Designing an antibody Fv against a Pseudomonas antitoxin protein

The target is the Antitoxin Xre/MbcA/ParS-like toxin-binding domain-containing protein from Pseudomonas.

Target sequence, possibly a single domain: MAKPHARPVHRQSGASLLRSTLSPDQHDRYLEVLDAAKSLFGGDLDAALHWLSCPLKAFGGKAPAAMVTTRLETDTAIELIRRLEHGFVA

Starting heavy and light chains, each numbered sequentially: VH: QVQLVQSGAEVKKPGASVKVSCKASGYTFTRYSIHWVRQAPGQGLEWMGYIRSSTGNTNYHQNFKDRVTMTRDTSISTAYMELSRLRSDDTAVYYCARDIQEYGINQGFDPWGQGTTVTVSS VL: DIVMSQSPSSLSASVGDRVTITCKSSQSIYLSFYEENVLAWYQQKPGKSPKLLIYWASNRASGVPDRFSGSGSGTDFTLTISSLQPEDFATYYCQQFYNGNTFGQGTKLEIK

Structure prediction before any mutation:
Amino acid sequence: MAKPHARPVHRQSGASLLRSTLSPDQHDRYLEVLDAAKSLFGGDLDAALHWLSCPLKAFGGKAPAAMVTTRLETDTAIELIRRLEHGFVA
Amino acid sequence: QVQLVQSGAEVKKPGASVKVSCKASGYTFTRYSIHWVRQAPGQGLEWMGYIRSSTGNTNYHQNFKDRVTMTRDTSISTAYMELSRLRSDDTAVYYCARDIQEYGINQGFDPWGQGTTVTVSS
Amino acid sequence: DIVMSQSPSSLSASVGDRVTITCKSSQSIYLSFYEENVLAWYQQKPGKSPKLLIYWASNRASGVPDRFSGSGSGTDFTLTISSLQPEDFATYYCQQFYNGNTFGQGTKLEIK
Repeated sequence: MAKPHARPVHRQSGASLLRSTLSPDQHDRYLEVLDAAKSLFGGDLDAALHWLSCPLKAFGGKAPAAMVTTRLETDTAIELIRRLEHGFVA
Repeated sequence: QVQLVQSGAEVKKPGASVKVSCKASGYTFTRYSIHWVRQAPGQGLEWMGYIRSSTGNTNYHQNFKDRVTMTRDTSISTAYMELSRLRSDDTAVYYCARDIQEYGINQGFDPWGQGTTVTVSS
Repeated sequence: DIVMSQSPSSLSASVGDRVTITCKSSQSIYLSFYEENVLAWYQQKPGKSPKLLIYWASNRASGVPDRFSGSGSGTDFTLTISSLQPEDFATYYCQQFYNGNTFGQGTKLEIK
């Protein structure tokens, strides 16, 4: 699967729909990864969203958006994003 | 009932600090961010920044980053905004607002607090 | 920052009129990933906090009368009130969420 389902539920009532399959902790970790990716792309939210959906070899074939099952996994993803943003130093 | 209730009006002298509280009820506080927006008399809305209630992580607008501190206390579902080194052009109504998000994408702010008037005069 | 420019700054209209307010962003705020424009419209009456009317450019928030509609894409956005009511006199703001948060300067709608 190259990309998770990306289409939001269009024309629903105005309440925000949270991703119901994520636990509260996983949702928070997803938002951390999203924030890091937005910074990496200079605030280009669309570019960040597209990148987050792409499987990476560095994550064993998982997309960055999927690196939310454990705290360690999420920290690994954020660290990679920070290295990309500030240039690879090691 | 989802609502945000802010602390009362403040009168301050230039150089002082002000801390405004924003108490949330009727929803899970830690699942959303609280944004702060101010409005000077007769003027439009100016976004100041947000705090993610779960983590305490903040993002401040460049114009405020050296003077603003946003915090929260999850045990009482309350967010705080402190603005230091006040000057007369900081006179405004200060609002807190909850962002509504889907897939991490902001849909807009709902609800807003009732606003806190901060007057800075010598 | 993405600049949001509203027009007109103010207008006068009569009950029953069709009113159109525009908002233009300095760059596209369209998300191709979700096929959504990240723009909201707010109504603010004197002495009150803003109220969300429209999210993602065209979706009415809960409890908002169907005479309010939003349209547009990319950089050009419109709020339309199809038949103006006495309670619609207020100031209207657009807001983008693509990068940071920026409000338009507001449009004051007055009764003629």

All structures and outcomes here are computed predictions about the binding interface, not measurements.

What happens with heavy p.Glu102His and p.Ile105Phe, both in CDR-H3? Predicted affinity falls, so the starting design remains the incumbent, the best so far. Heavy Glu102 has no steady partner, but Ile105 rests against target Leu45 and Leu49, where a rigid ring may fit less well. The variant cannot be placed reliably, and neither substitution can be blamed alone.

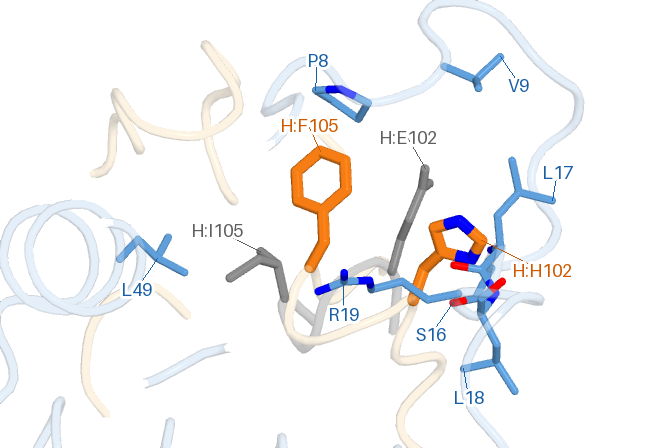
Heavy p.Glu102His and p.Ile105Phe, old side chains gray and new ones orange, with target residues including Arg19 and Leu49 in blue. Here and below, any dashes link polar atoms that lie close in one sampled model; only those that persist from model to model count as bonds in the text.

How does light p.Phe33Gln fare alongside light p.Tyr55Gln? The calculation strongly disfavors the pair. Phe33 in CDR-L1 lies against target Leu49, His50 and Ser53, a surface that polar glutamine may cover poorly, while framework Tyr55 makes no consistent contact. The new binding geometry is too uncertain to confirm this explanation.

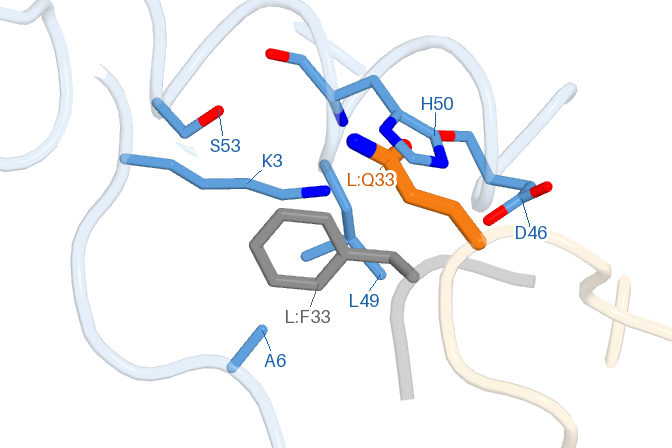
Light p.Phe33Gln with target Asp46, Leu49, His50 and Ser53.

What if light p.Tyr55Gln comes with light p.Ala61Ser instead? This variant is also predicted to bind far more weakly, with no dependable placement. Neither Tyr55 nor the CDR-L2 residue Ala61 steadily touches the target in the incumbent, so contacts do not explain the loss.

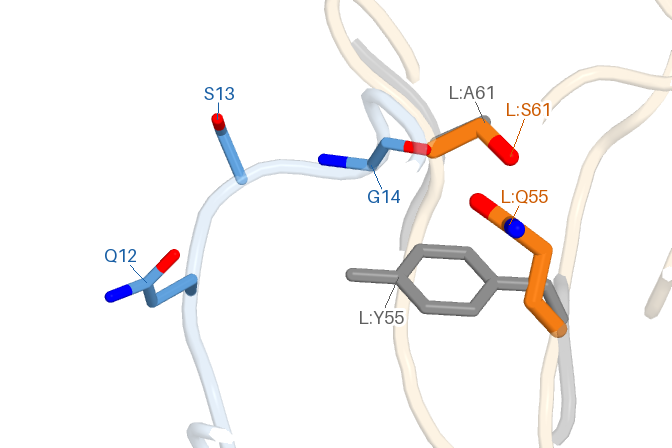
Light p.Tyr55Gln and p.Ala61Ser with target Gln12, Ser13 and Gly14.

What does heavy p.Tyr103Leu do alone? Predicted affinity falls sharply. This CDR-H3 tyrosine leans on target Arg19, and aromatic rings often pair well with arginine's flat, charged end. Leucine lacks both ring and hydroxyl, suggesting that hydrophobicity is not enough here, although its own contacts cannot be modelled with confidence.

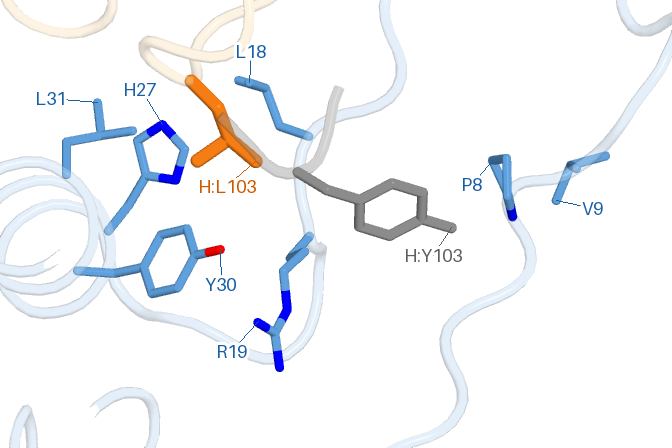
Heavy p.Tyr103Leu with target Leu18, Arg19, His27 and Tyr30.

How do heavy p.Glu102Asp and p.Gln107Leu compare with the incumbent? They are predicted to improve binding, and both are carried forward. In CDR-H3, the shorter Asp102 forms a salt bridge with target Arg19 that glutamate did not, while position 107 has no steady contact before or after. The Fv also shifts, letting light Tyr98 reach target Leu45 and hydrogen-bond to the Asp46 backbone. These gains plausibly help, but the two substitutions cannot be separated.

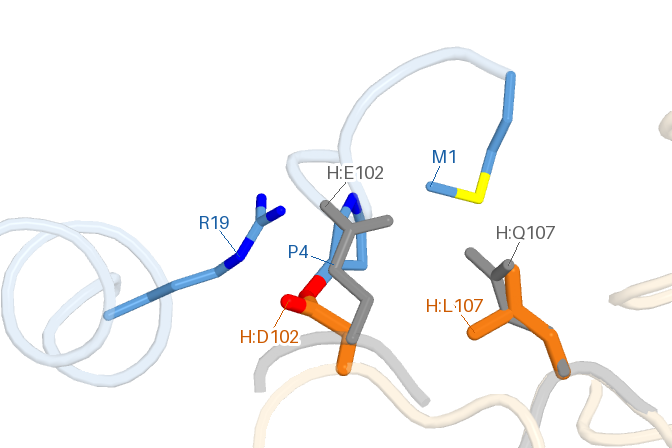
Heavy p.Glu102Asp and p.Gln107Leu with target Met1, Pro4 and Arg19.

What follows from heavy p.Asp102Tyr with light p.Glu35Asp? Predicted affinity rises, making this variant the incumbent. Heavy Tyr102 trades the salt bridge with target Arg19 for a hydrogen bond and adds contact with Ala6. In CDR-L1, Asp35 forms a salt bridge with target Arg7, against which Glu35 had come merely to rest. Together these changes may outweigh heavy Tyr103 losing touch with target Tyr30.

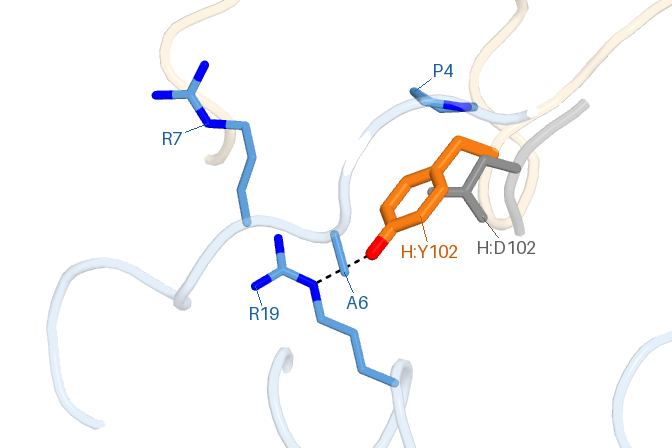
Heavy p.Asp102Tyr with target Pro4, Ala6, Arg7 and Arg19.

What is the effect of light p.Tyr98Leu in CDR-L3? It is predicted to impair binding severely. The tyrosine lies along target Asp44, Leu45 and Asp46, hydrogen-bonding to Asp44 and the Asp46 backbone. Leucine keeps only the Leu45 contact, probably because an aliphatic side chain offers little to the flanking acids. The Fv moves too: heavy Tyr102 gains target Pro8, but heavy Tyr103 loses Leu18 and His27.

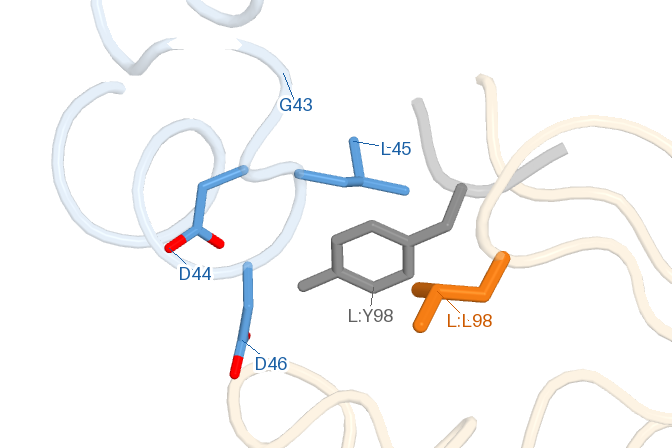
Light p.Tyr98Leu with target Gly43, Asp44, Leu45 and Asp46.

And heavy p.Tyr102Ile together with heavy p.Leu107Gly? The variant is heavily disfavored by the calculation. Isoleucine retains neither the tyrosine's contact with target Ala6 nor its hydrogen bond to Arg19, and heavy Tyr103 loses its hold on target His27 and the Leu18 backbone as the Fv shifts. Heavy position 107 still has no steady partner, but glycine could loosen the loop, so either substitution may contribute.

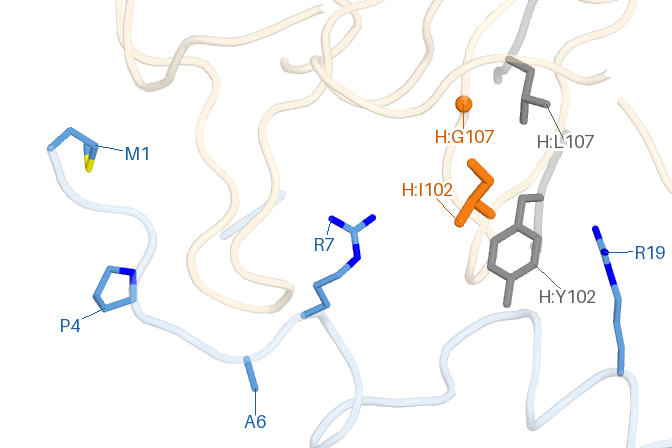
Heavy p.Tyr102Ile and p.Leu107Gly with target Ala6, Arg7 and Arg19.

How does light p.Glu36Tyr in CDR-L1 perform? It is predicted to bind much more weakly. The glutamate lies against target Arg7 and forms a salt bridge with it, whereas tyrosine meets Pro8 in a shifted complex. Ring contact appears to be a poor exchange for the charge pair. Heavy Tyr103 again loses its hydrogen bond to target Leu18.

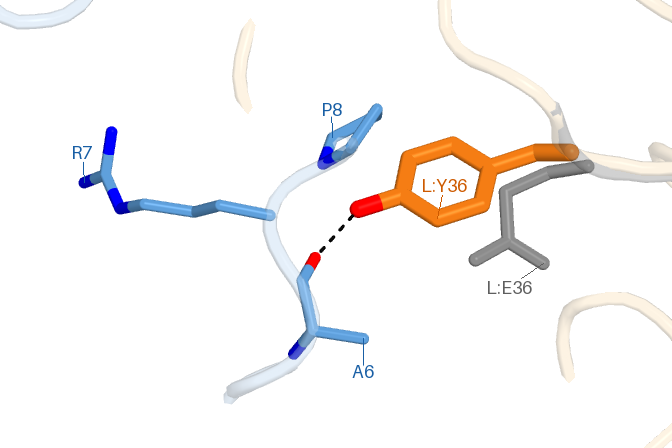
Light p.Glu36Tyr with target Ala6, Arg7 and Pro8.

What about light p.Phe33Ala with light p.Asn99Asp? Predicted affinity falls steeply. The Fv shifts, and Ala33 hydrogen-bonds through its backbone to target Asp46 and His50. It still touches Leu49 and His50 but lacks phenylalanine's reach to Ala15 and Ser53. In CDR-L3, Asp99 only grazes target Gly43, where asparagine sat firmly. Lost ring surface or added negative charge near the target's aspartates could be responsible.

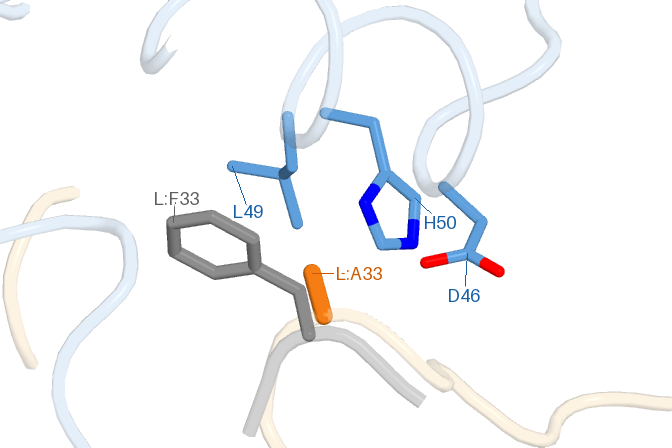
Light p.Phe33Ala with target Asp46, Leu49 and His50.

What comes of light p.Tyr30Lys in CDR-L1? The calculation disfavors it. Both side chains only brush target Asp46, so the new positive charge earns no salt bridge. The contacts leave the decline unexplained.

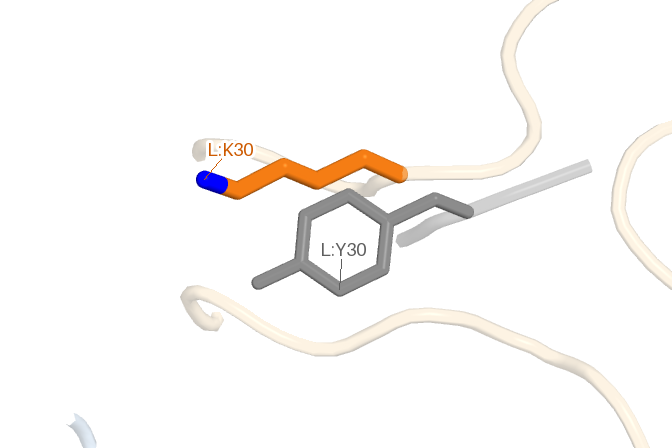
Light p.Tyr30Lys, with no target residue close enough to be drawn.

How does heavy p.Ile100Phe combine with light p.Asp35Tyr? The pair is predicted to impair binding greatly. Light position 35 gives up its salt bridge to target Arg7 and settles against Arg11, while heavy position 100, in CDR-H3, has no consistent contact either way. The Fv moves, parting heavy Tyr103 from target His27 and the Leu18 backbone. The lost charge may matter, as may the added bulk in the heavy loop.

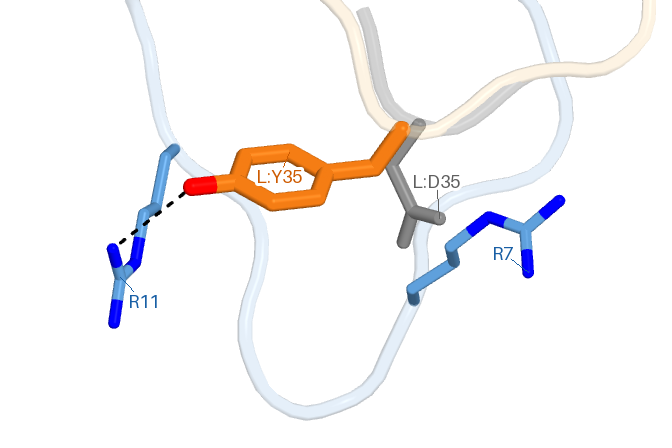
Light p.Asp35Tyr with target Arg7 and Arg11.

What do light p.Phe33Val and p.Glu36Trp do together? Predicted affinity falls. Val33 keeps target Asp46, Leu49 and His50 but loses Ala15 and Ser53, and Trp36, like tyrosine before it, exchanges the Arg7 salt bridge for Pro8 contact. Heavy Tyr102 picks up target Arg7, while heavy Ile105 loses Leu45 and heavy Tyr103 its bond to Leu18. Reduced coverage and lost charge are both plausible costs.

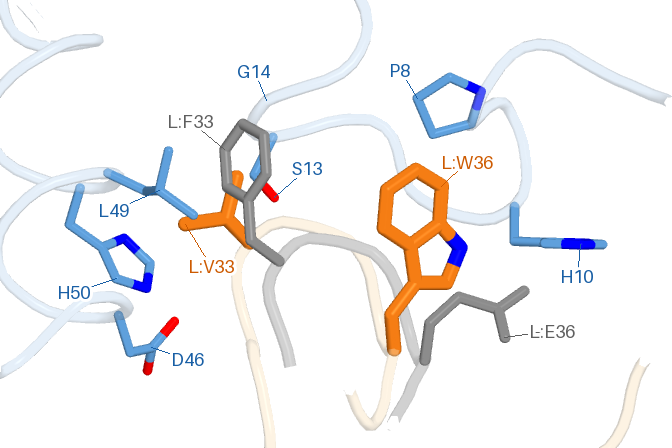
Light p.Phe33Val and p.Glu36Trp with target Pro8, Asp46, Leu49 and His50.

Where does heavy p.Ile100Thr lead? The variant is predicted to bind far more weakly. Neither residue steadily touches the target, yet the Fv shifts and heavy Tyr103 lets go of target His27 and the Leu18 backbone. The effect is presumably indirect: isoleucine may support the shape of CDR-H3 in a way that smaller, polar threonine, and perhaps bulkier phenylalanine, cannot.

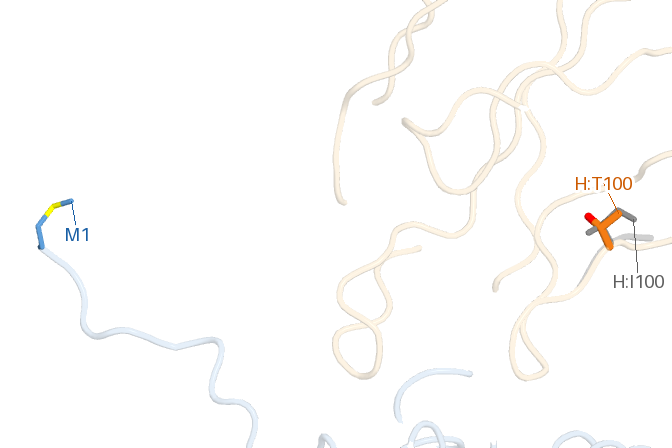
Heavy p.Ile100Thr with target Met1.

What happens next door, with heavy p.Gln101Glu? It is predicted to bind more tightly and becomes the incumbent. Glutamine only skims target Leu31, whereas glutamate, a good acceptor, hydrogen-bonds to His27. As the Fv resettles, heavy Arg52 switches its salt bridge from target Asp35 to Asp28, and heavy Tyr102 gains Pro8 contact and a hydrogen bond to the Ala6 backbone. Heavy Tyr103 loses target Leu18 here too, so that loss alone is unlikely to explain the earlier declines.

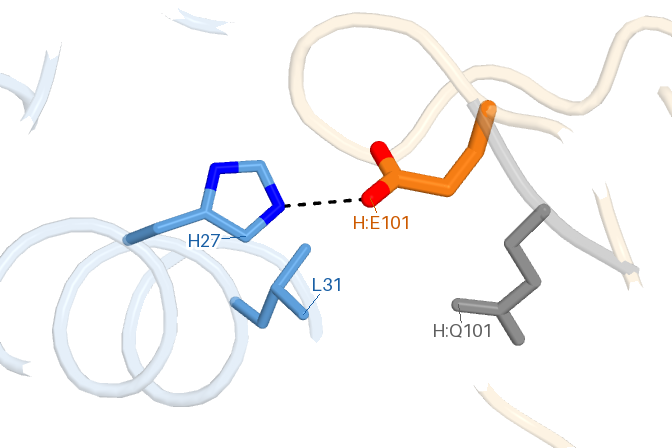
Heavy p.Gln101Glu with target His27 and Leu31.

This last variant is the best overall and is predicted to bind far more tightly than the start. It carries heavy p.Gln101Glu, p.Glu102Tyr and p.Gln107Leu, plus light p.Glu35Asp.

Final sequences: VH: QVQLVQSGAEVKKPGASVKVSCKASGYTFTRYSIHWVRQAPGQGLEWMGYIRSSTGNTNYHQNFKDRVTMTRDTSISTAYMELSRLRSDDTAVYYCARDIEYYGINLGFDPWGQGTTVTVSS VL: DIVMSQSPSSLSASVGDRVTITCKSSQSIYLSFYDENVLAWYQQKPGKSPKLLIYWASNRASGVPDRFSGSGSGTDFTLTISSLQPEDFATYYCQQFYNGNTFGQGTKLEIK

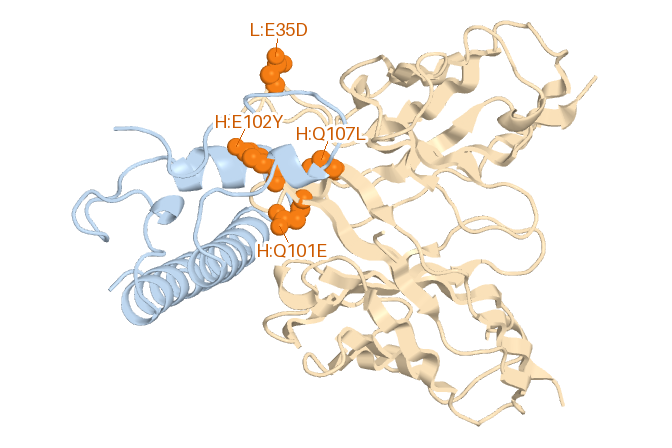
The final complex, target pale blue and binder pale orange, with side chains that differ from the start as orange spheres.

Against this target, the predictions favor aromatic residues that combine broad contact with hydrogen bonding. In the final model, heavy Tyr102 covers target Ala6, Pro8, Leu18 and Arg19, while heavy Tyr103 bonds to Thr21 and touches its neighbors. Light Tyr98 spans target Asp44 to Asp46, and light Phe33 covers Leu49, His50 and Ser53. Aliphatic side chains complete the surface, with heavy Ile105 and light Leu31 on target Leu45 and Leu49, and heavy Ile100 and Leu107 now reaching Ala15.

The predictions also favor well-placed acids: heavy Glu101 for target His27, and light Glu36 for a target arginine, finally Arg11. Light Asp35 arrives in a favored pair but ends without a steady contact, so its role is less certain. The calculation argues against replacing the interface rings with smaller side chains, swapping the CDR-L1 acids for aromatics, and assuming that a position with little visible contact is free to change.